Tuning an antibody against a collagen VII domain

The target was a fibronectin type-III domain from the human collagen alpha-1(VII) chain. Collagen VII forms the anchoring fibrils that help hold the epidermis to the dermis.

Target sequence: PSIELRVVDTSIDSVTLAWTPVSRASSYILSWRPLRGPGQEVPGSPQTLPGISSSQRVTGLEPGVSYIFSLTPVLDGVRGPEASVTQTPVCPRG

The starting antibody Fv, heavy chain (HC) and light chain (LC): VH: EVQLQQSGAELVKPGASVKLSCTSSGFPFTNSLIQWVKQRPEEGLEWIGRIDPNDGDIKYDPKFQGKATITVDTSSNTAYLQLNSLTSEDTALYYCTRSDAEYGRLKNYWGQGTLVTVSA VL: DIQMTQSPASLSASVGETVTITCRASGNVLGSLSWFQQKQGKSPQLLVYSASNLADGVPSRFSGSGSGTQYSLKINSLQPEDFGTYYCQHFWDTPFTFGGGTKLEIK

The site centred on two neighbouring stretches of the target, R24 to S26 and the loop from L75 to G80. Together they offered basic side chains (R24, R79), an acid (D76) and hydrophobic ones (L75, V78). Residues labelled HC or LC belong to the antibody and are numbered sequentially along each chain; unlabelled residues belong to the target. All structures and binding changes here were computed, and none was measured in a lab.

1. Following HC N31L, LC L30P and LC G31Q, predicted binding was reduced. HC N31 had rested against G80, LC L30 had touched P50, and LC G31 had grazed S26 and D76. The mutant could not be placed reliably on the target, so its contacts were unknown. Proline and the loss of a glycine may have distorted CDR-L1, but no substitution could be blamed individually.

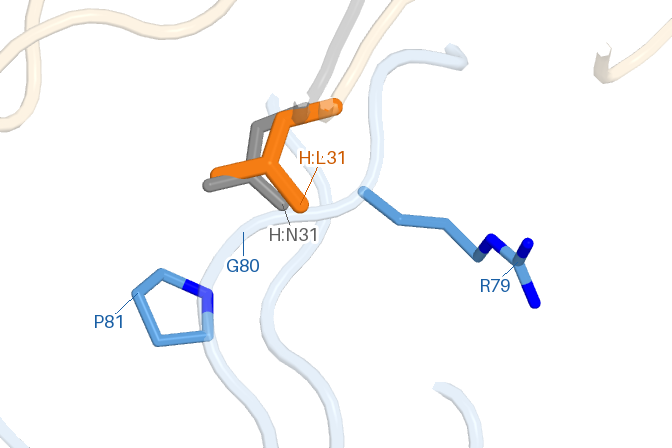
HC N31L near R79, G80 and P81, with the old side chain in gray, the new one in orange and target residues in blue. These views use one predicted model apiece and draw its polar contacts as dashes; some don't hold up in repeat predictions, and the text doesn't count them.

2. Against the best design so far, still the original, the mutant with HC S99I, HC R105I and LC Y49W lost on predicted affinity. HC S99 had lain just within reach of V78. HC R105 had pressed against R24 despite their like charges, while the framework residue LC Y49 both touched and hydrogen-bonded to R24. No dependable pose emerged. Any relief from charge repulsion may have been outweighed by added bulk or the missing tyrosine hydroxyl.

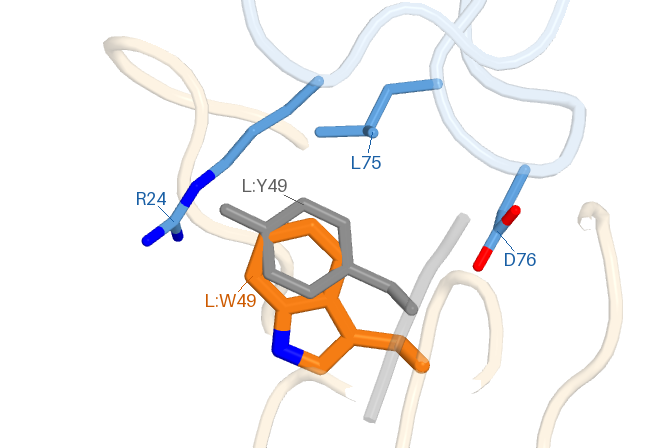
LC Y49W with target residues R24, L75 and D76.

3. For HC P53L, predicted affinity was higher, and the substitution was carried forward. Neither proline nor leucine made steady contact with the target. Next door, however, HC N54 began to lean on R79, while HC A101 lost touch with V78. The benefit was probably indirect, perhaps because removing proline let CDR-H2 settle differently around R79.

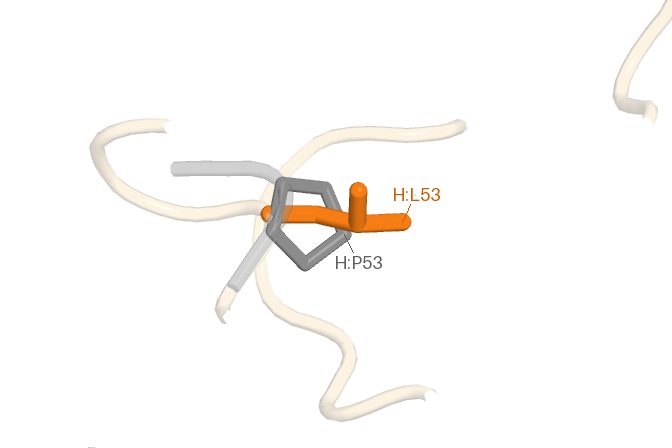
HC P53L, with no target residue close enough to be drawn.

4. Following HC D57E, HC G104Y and HC N108F, predicted binding was enhanced, and all three were kept. HC 57 and HC 108 had no lasting target contact before or after. HC G104 had only brushed R24 and L75, whereas the tyrosine lay against P1, S2, I3, V22, P73 and P81 and hydrogen-bonded to the backbone of I3. An aromatic ring suits such a proline-rich surface, making it the likeliest contributor, though this mutant alone could not establish that.

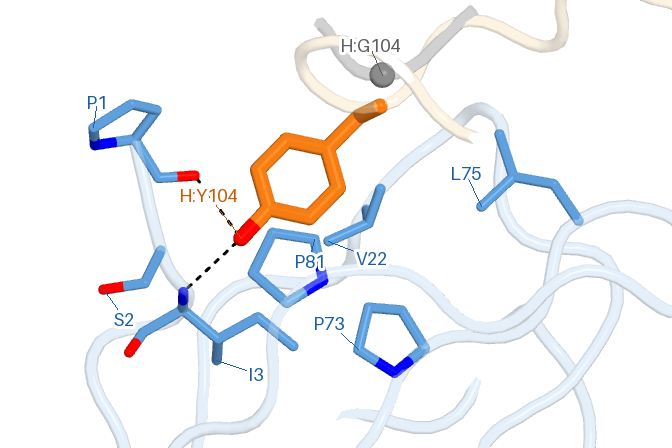
HC G104Y among P1, S2, I3, V22, P73, L75 and P81.

5. Set against mutant 4, the combination of HC S99L, HC Y104K and LC S32P lost heavily on predicted affinity. It removed the tyrosine ring and the LC S32 hydroxyl, which had hydrogen-bonded to S26, and put a larger residue near V78. The model found no convincing arrangement for the complex, and any of these changes could have contributed.

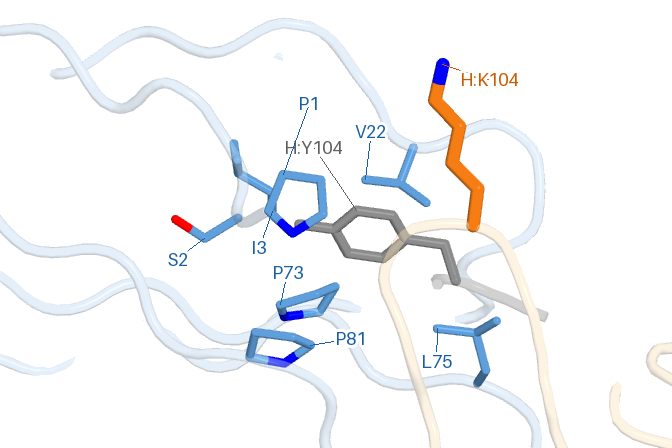
HC Y104K with P1, S2, I3, V22, P73, L75 and P81.

6. With LC G31K, LC Y49W and LC F91I, predicted affinity was far lower than for mutant 4. The original residues had lined the site: LC G31 close to S26 and D76, LC Y49 bonded to R24, and LC F91 against D76 and G77. The mutant's position on the target was uncertain. Both mutants containing LC Y49W had now fared poorly, but each also carried a substitution for another residue near the site, so the tryptophan remained only a suspect.

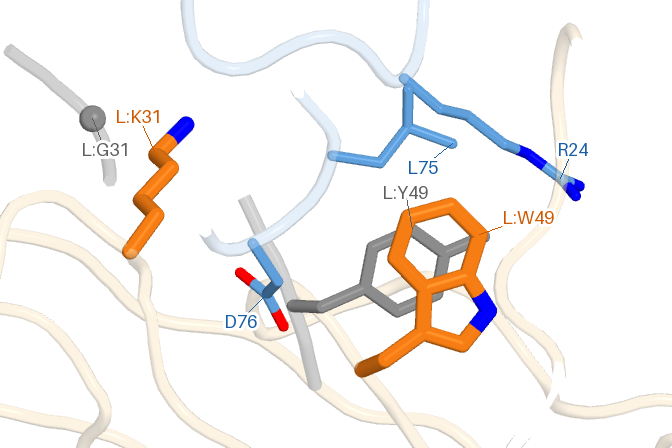
LC Y49W and LC G31K near R24, L75 and D76.

7. Following HC Y104K alone, predicted binding was greatly reduced. The lysine residue made a backbone hydrogen bond with R24 but retained none of the tyrosine's contacts, from P1 through to P81. A flexible, charged chain was apparently a poor replacement for a ring on this largely nonpolar patch. This substitution by itself could have accounted for much of the drop in mutant 5.

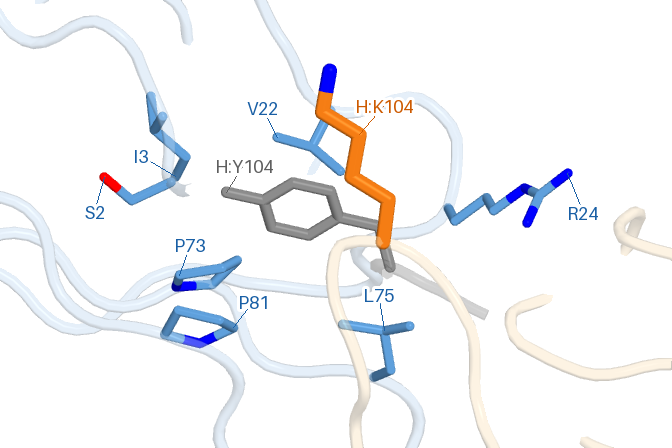
HC Y104K alongside S2, I3, V22, R24, P73, L75 and P81.

8. Against mutant 4, the design with HC N54G, HC R105F and LC F91L lost on modelled affinity. Glycine at HC 54 scarcely reached R79, and leucine at LC 91 held on to D76 but not G77. Phenylalanine at HC 105 still touched R24. Nearby, LC S32 switched its hydrogen bond from S26 to D76 and LC S50 gained one to D76, but LC S34 lost its backbone bond to D76 and HC L33 left G77. Thinner packing around the target loop may have outweighed the new bonds.

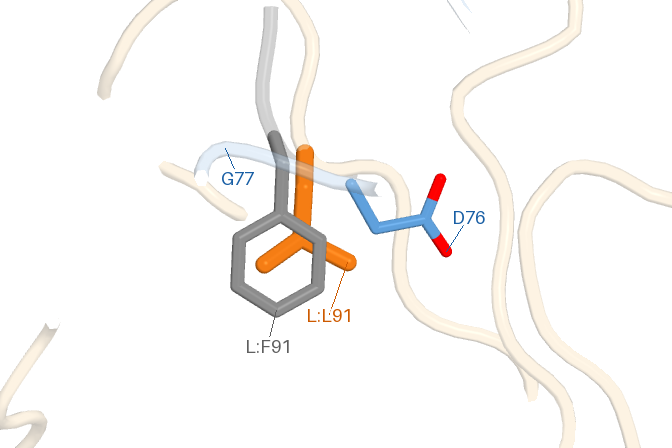
LC F91L beside D76 and G77.

9. For HC N31I, HC Y104G and HC R105T together, predicted affinity was much lower than for mutant 4. HC 31 only skimmed V78 either way, and threonine at HC 105 stayed against R24. The obvious casualty was the tyrosine's broad footprint, replaced by faint contact with R24 and L75. HC A101 picked up L75 and V78 while HC L33 lost G77, a rearrangement that apparently offered little compensation.

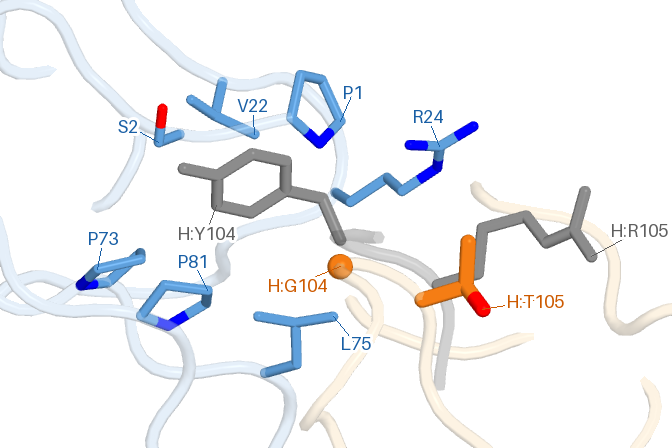
HC Y104G and HC R105T with P1, S2, V22, R24, P73, L75 and P81.

10. Following HC S99G, LC L30R and LC W92A, predicted binding was enhanced, and this became the best design so far. HC 99 remained marginally in touch with V78, as did LC 30 with S26, and the alanine gave up the tryptophan's contact with T48. The gains appeared elsewhere: HC A101 settled onto L75 and V78, and HC Y104 added a hydrogen bond to the backbone of P81, although HC L33 lost G77. Smaller side chains may have let CDR-H3 seat better, but the three effects could not be separated.

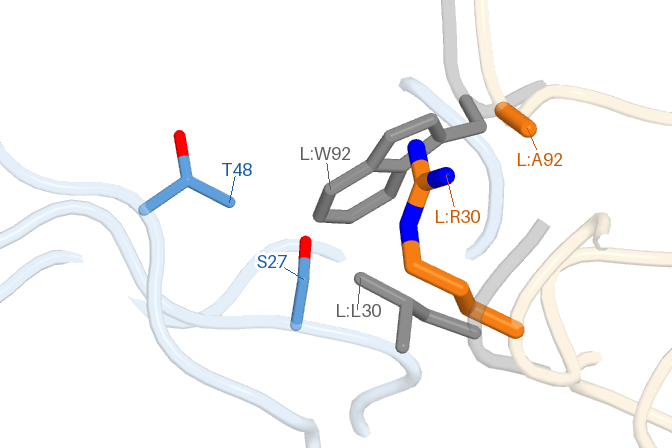
LC W92A and LC L30R near S27 and T48.

11. Against mutant 10, the design with HC L33F, HC N54A and HC D55Q lost badly on predicted affinity. Glutamine at HC 55 touched P46 in place of the aspartate's salt bridge to R79, and alanine at HC 54 hardly met R79. The phenylalanine contacted G77 and R79 where leucine had contacted V78. HC Y104 also traded its bond to the P81 backbone for one to that of P1. A looser hold on R79 was a plausible cause.

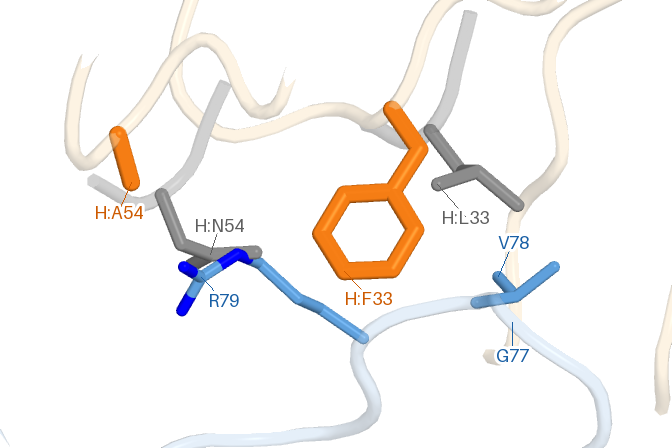
HC L33F and HC N54A with G77, V78 and R79, the old binder laid onto the new pose.

12. With HC D52E, LC L33R and LC S50D, predicted affinity was far below that of mutant 10. Glutamate preserved the HC 52 salt bridge to R79, and LC 33 kept its backbone bond to D76. LC S50, though, had touched S26 and hydrogen-bonded to D76 and the R24 backbone. Aspartate kept only the backbone bond to D76 and put a negative charge beside that acid, which probably caused repulsion. HC Y104 swapped its P81 bond for a backbone bond with R24, HC R105 slipped off R24, and LC Y49 lost L75.

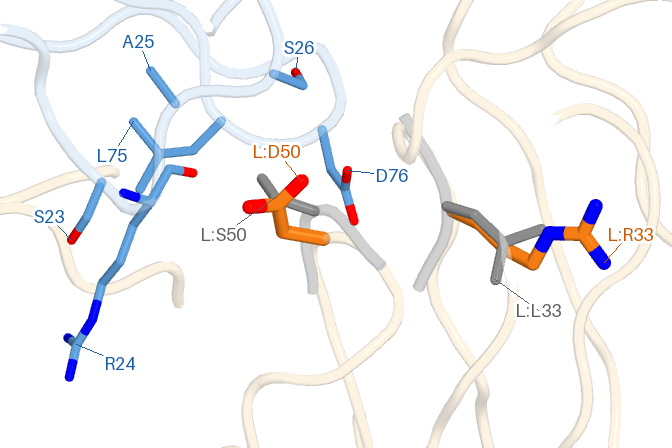
LC S50D and LC L33R with S23, R24, A25, S26, L75 and D76.

13. Following HC Y104G alone, predicted binding was reduced relative to mutant 10. The ring's packing disappeared along with the hydrogen bonds to the I3 and P81 backbones, leaving a glycine that merely grazed R24 and L75. Taken with the lysine result, this supported the tyrosine as a real contributor in the model.

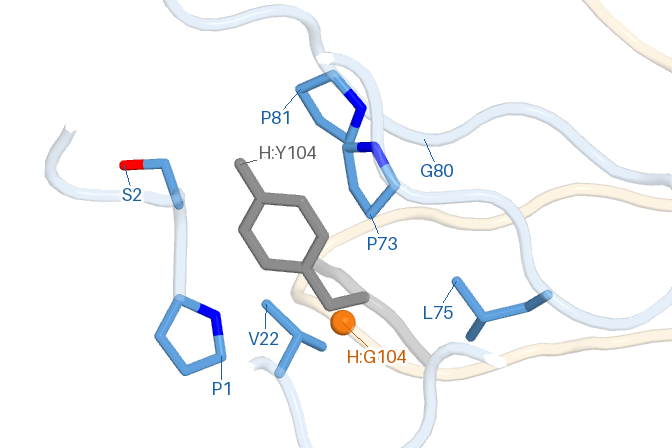
HC Y104G with P1, S2, V22, P73, L75, G80 and P81.

14. Against mutant 10, the combination of HC D55R, HC A101E and LC Y49A lost by a wide margin on predicted affinity. No trustworthy pose was obtained, but each change looked chemically costly. Arginine replaced an acid that had paired with R79, glutamate brought charge to a position touching L75 and V78, and alanine removed the tyrosine that had engaged R24 and L75.

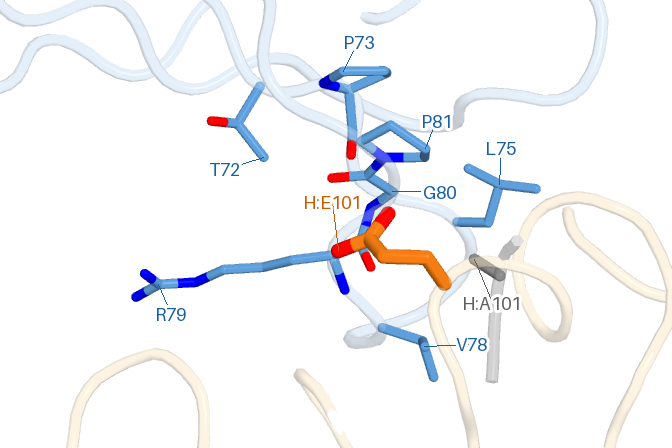
HC A101E with T72, P73, L75, V78, R79, G80 and P81, the mutant laid onto the earlier design's pose.

15. For LC S34N, predicted affinity was much lower than for mutant 10. Serine had hydrogen-bonded to D76 through both its backbone and its side chain, whereas asparagine simply pressed against it. LC S32 gained a bond to D76, but HC A101 lost L75, HC R105 lost R24 and HC Y104 lost its P81 bond. Even a modestly larger polar residue seemed enough to disturb the fit across both chains.

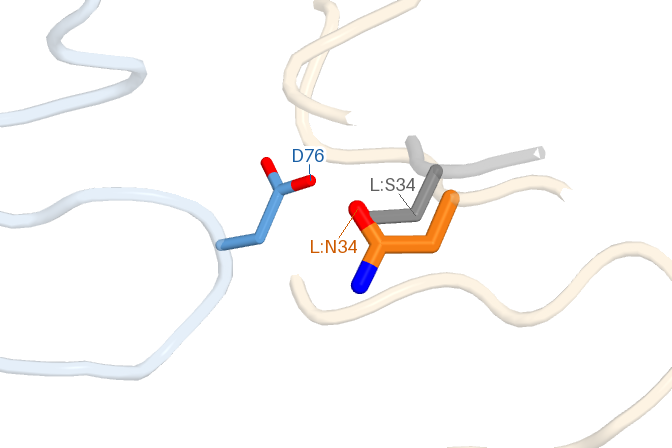
LC S34N next to D76.

16. Following HC G99V, predicted binding was sharply reduced from that of mutant 10. Glycine had only just reached V78, yet with valine the model could not position the antibody with confidence. Isoleucine and leucine here had accompanied the same problem in mutants 2 and 5. This position probably had little room, or helped set the shape of CDR-H3.

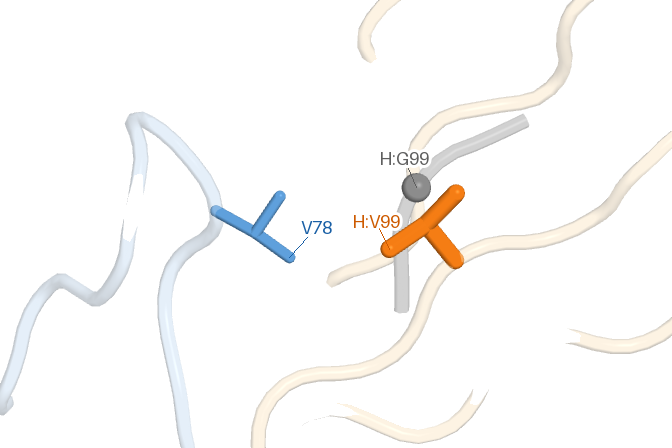
HC G99V near V78.

Mutant 10 was the best design overall, carrying HC P53L, D57E, S99G, G104Y and N108F, plus LC L30R and W92A. Its predicted binding was far better than the original's, although confidence in the modelled interface was only moderate.

Final sequence: VH: EVQLQQSGAELVKPGASVKLSCTSSGFPFTNSLIQWVKQRPEEGLEWIGRIDLNDGEIKYDPKFQGKATITVDTSSNTAYLQLNSLTSEDTALYYCTRGDAEYYRLKFYWGQGTLVTVSA VL: DIQMTQSPASLSASVGETVTITCRASGNVRGSLSWFQQKQGKSPQLLVYSASNLADGVPSRFSGSGSGTQYSLKINSLQPEDFGTYYCQHFADTPFTFGGGTKLEIK

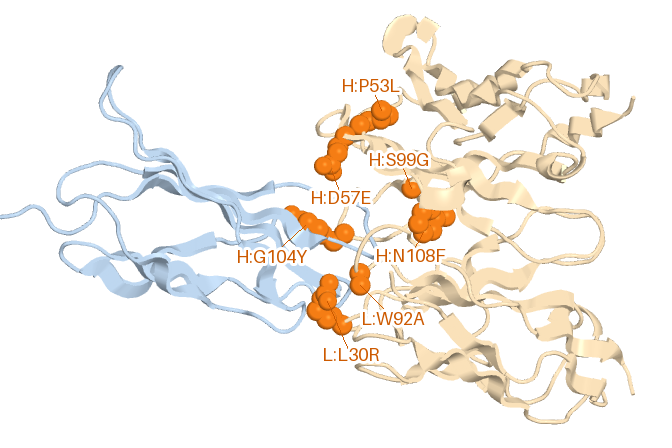
The final complex, with the target in pale blue, the antibody in pale orange and side chains that differ from the start as orange spheres.

The predictions favored a tyrosine at HC 104, covering the patch formed by the target's N-terminus, V22, P73 and P81 and bonding to its backbone. Around D76 they favored small hydroxyl side chains, most clearly at LC 34 and probably at LC 50, with LC F91 against D76 and G77. The preferred design held R79 with acids at HC 52 and HC 55, supported by HC N54, and met R24 with LC Y49. Nonpolar HC L33, A101, L106 and F108 gathered around V78, some also reaching L75.

The clearest things to avoid, according to the single substitutions, were lysine or glycine at HC 104, asparagine at LC 34 and valine at HC 99, where glycine or serine was tolerated. With less certainty, because the changes came in groups, the predictions also argued against an acid beside D76, charge against L75 and V78, and giving up the HC D55 salt bridge to R79.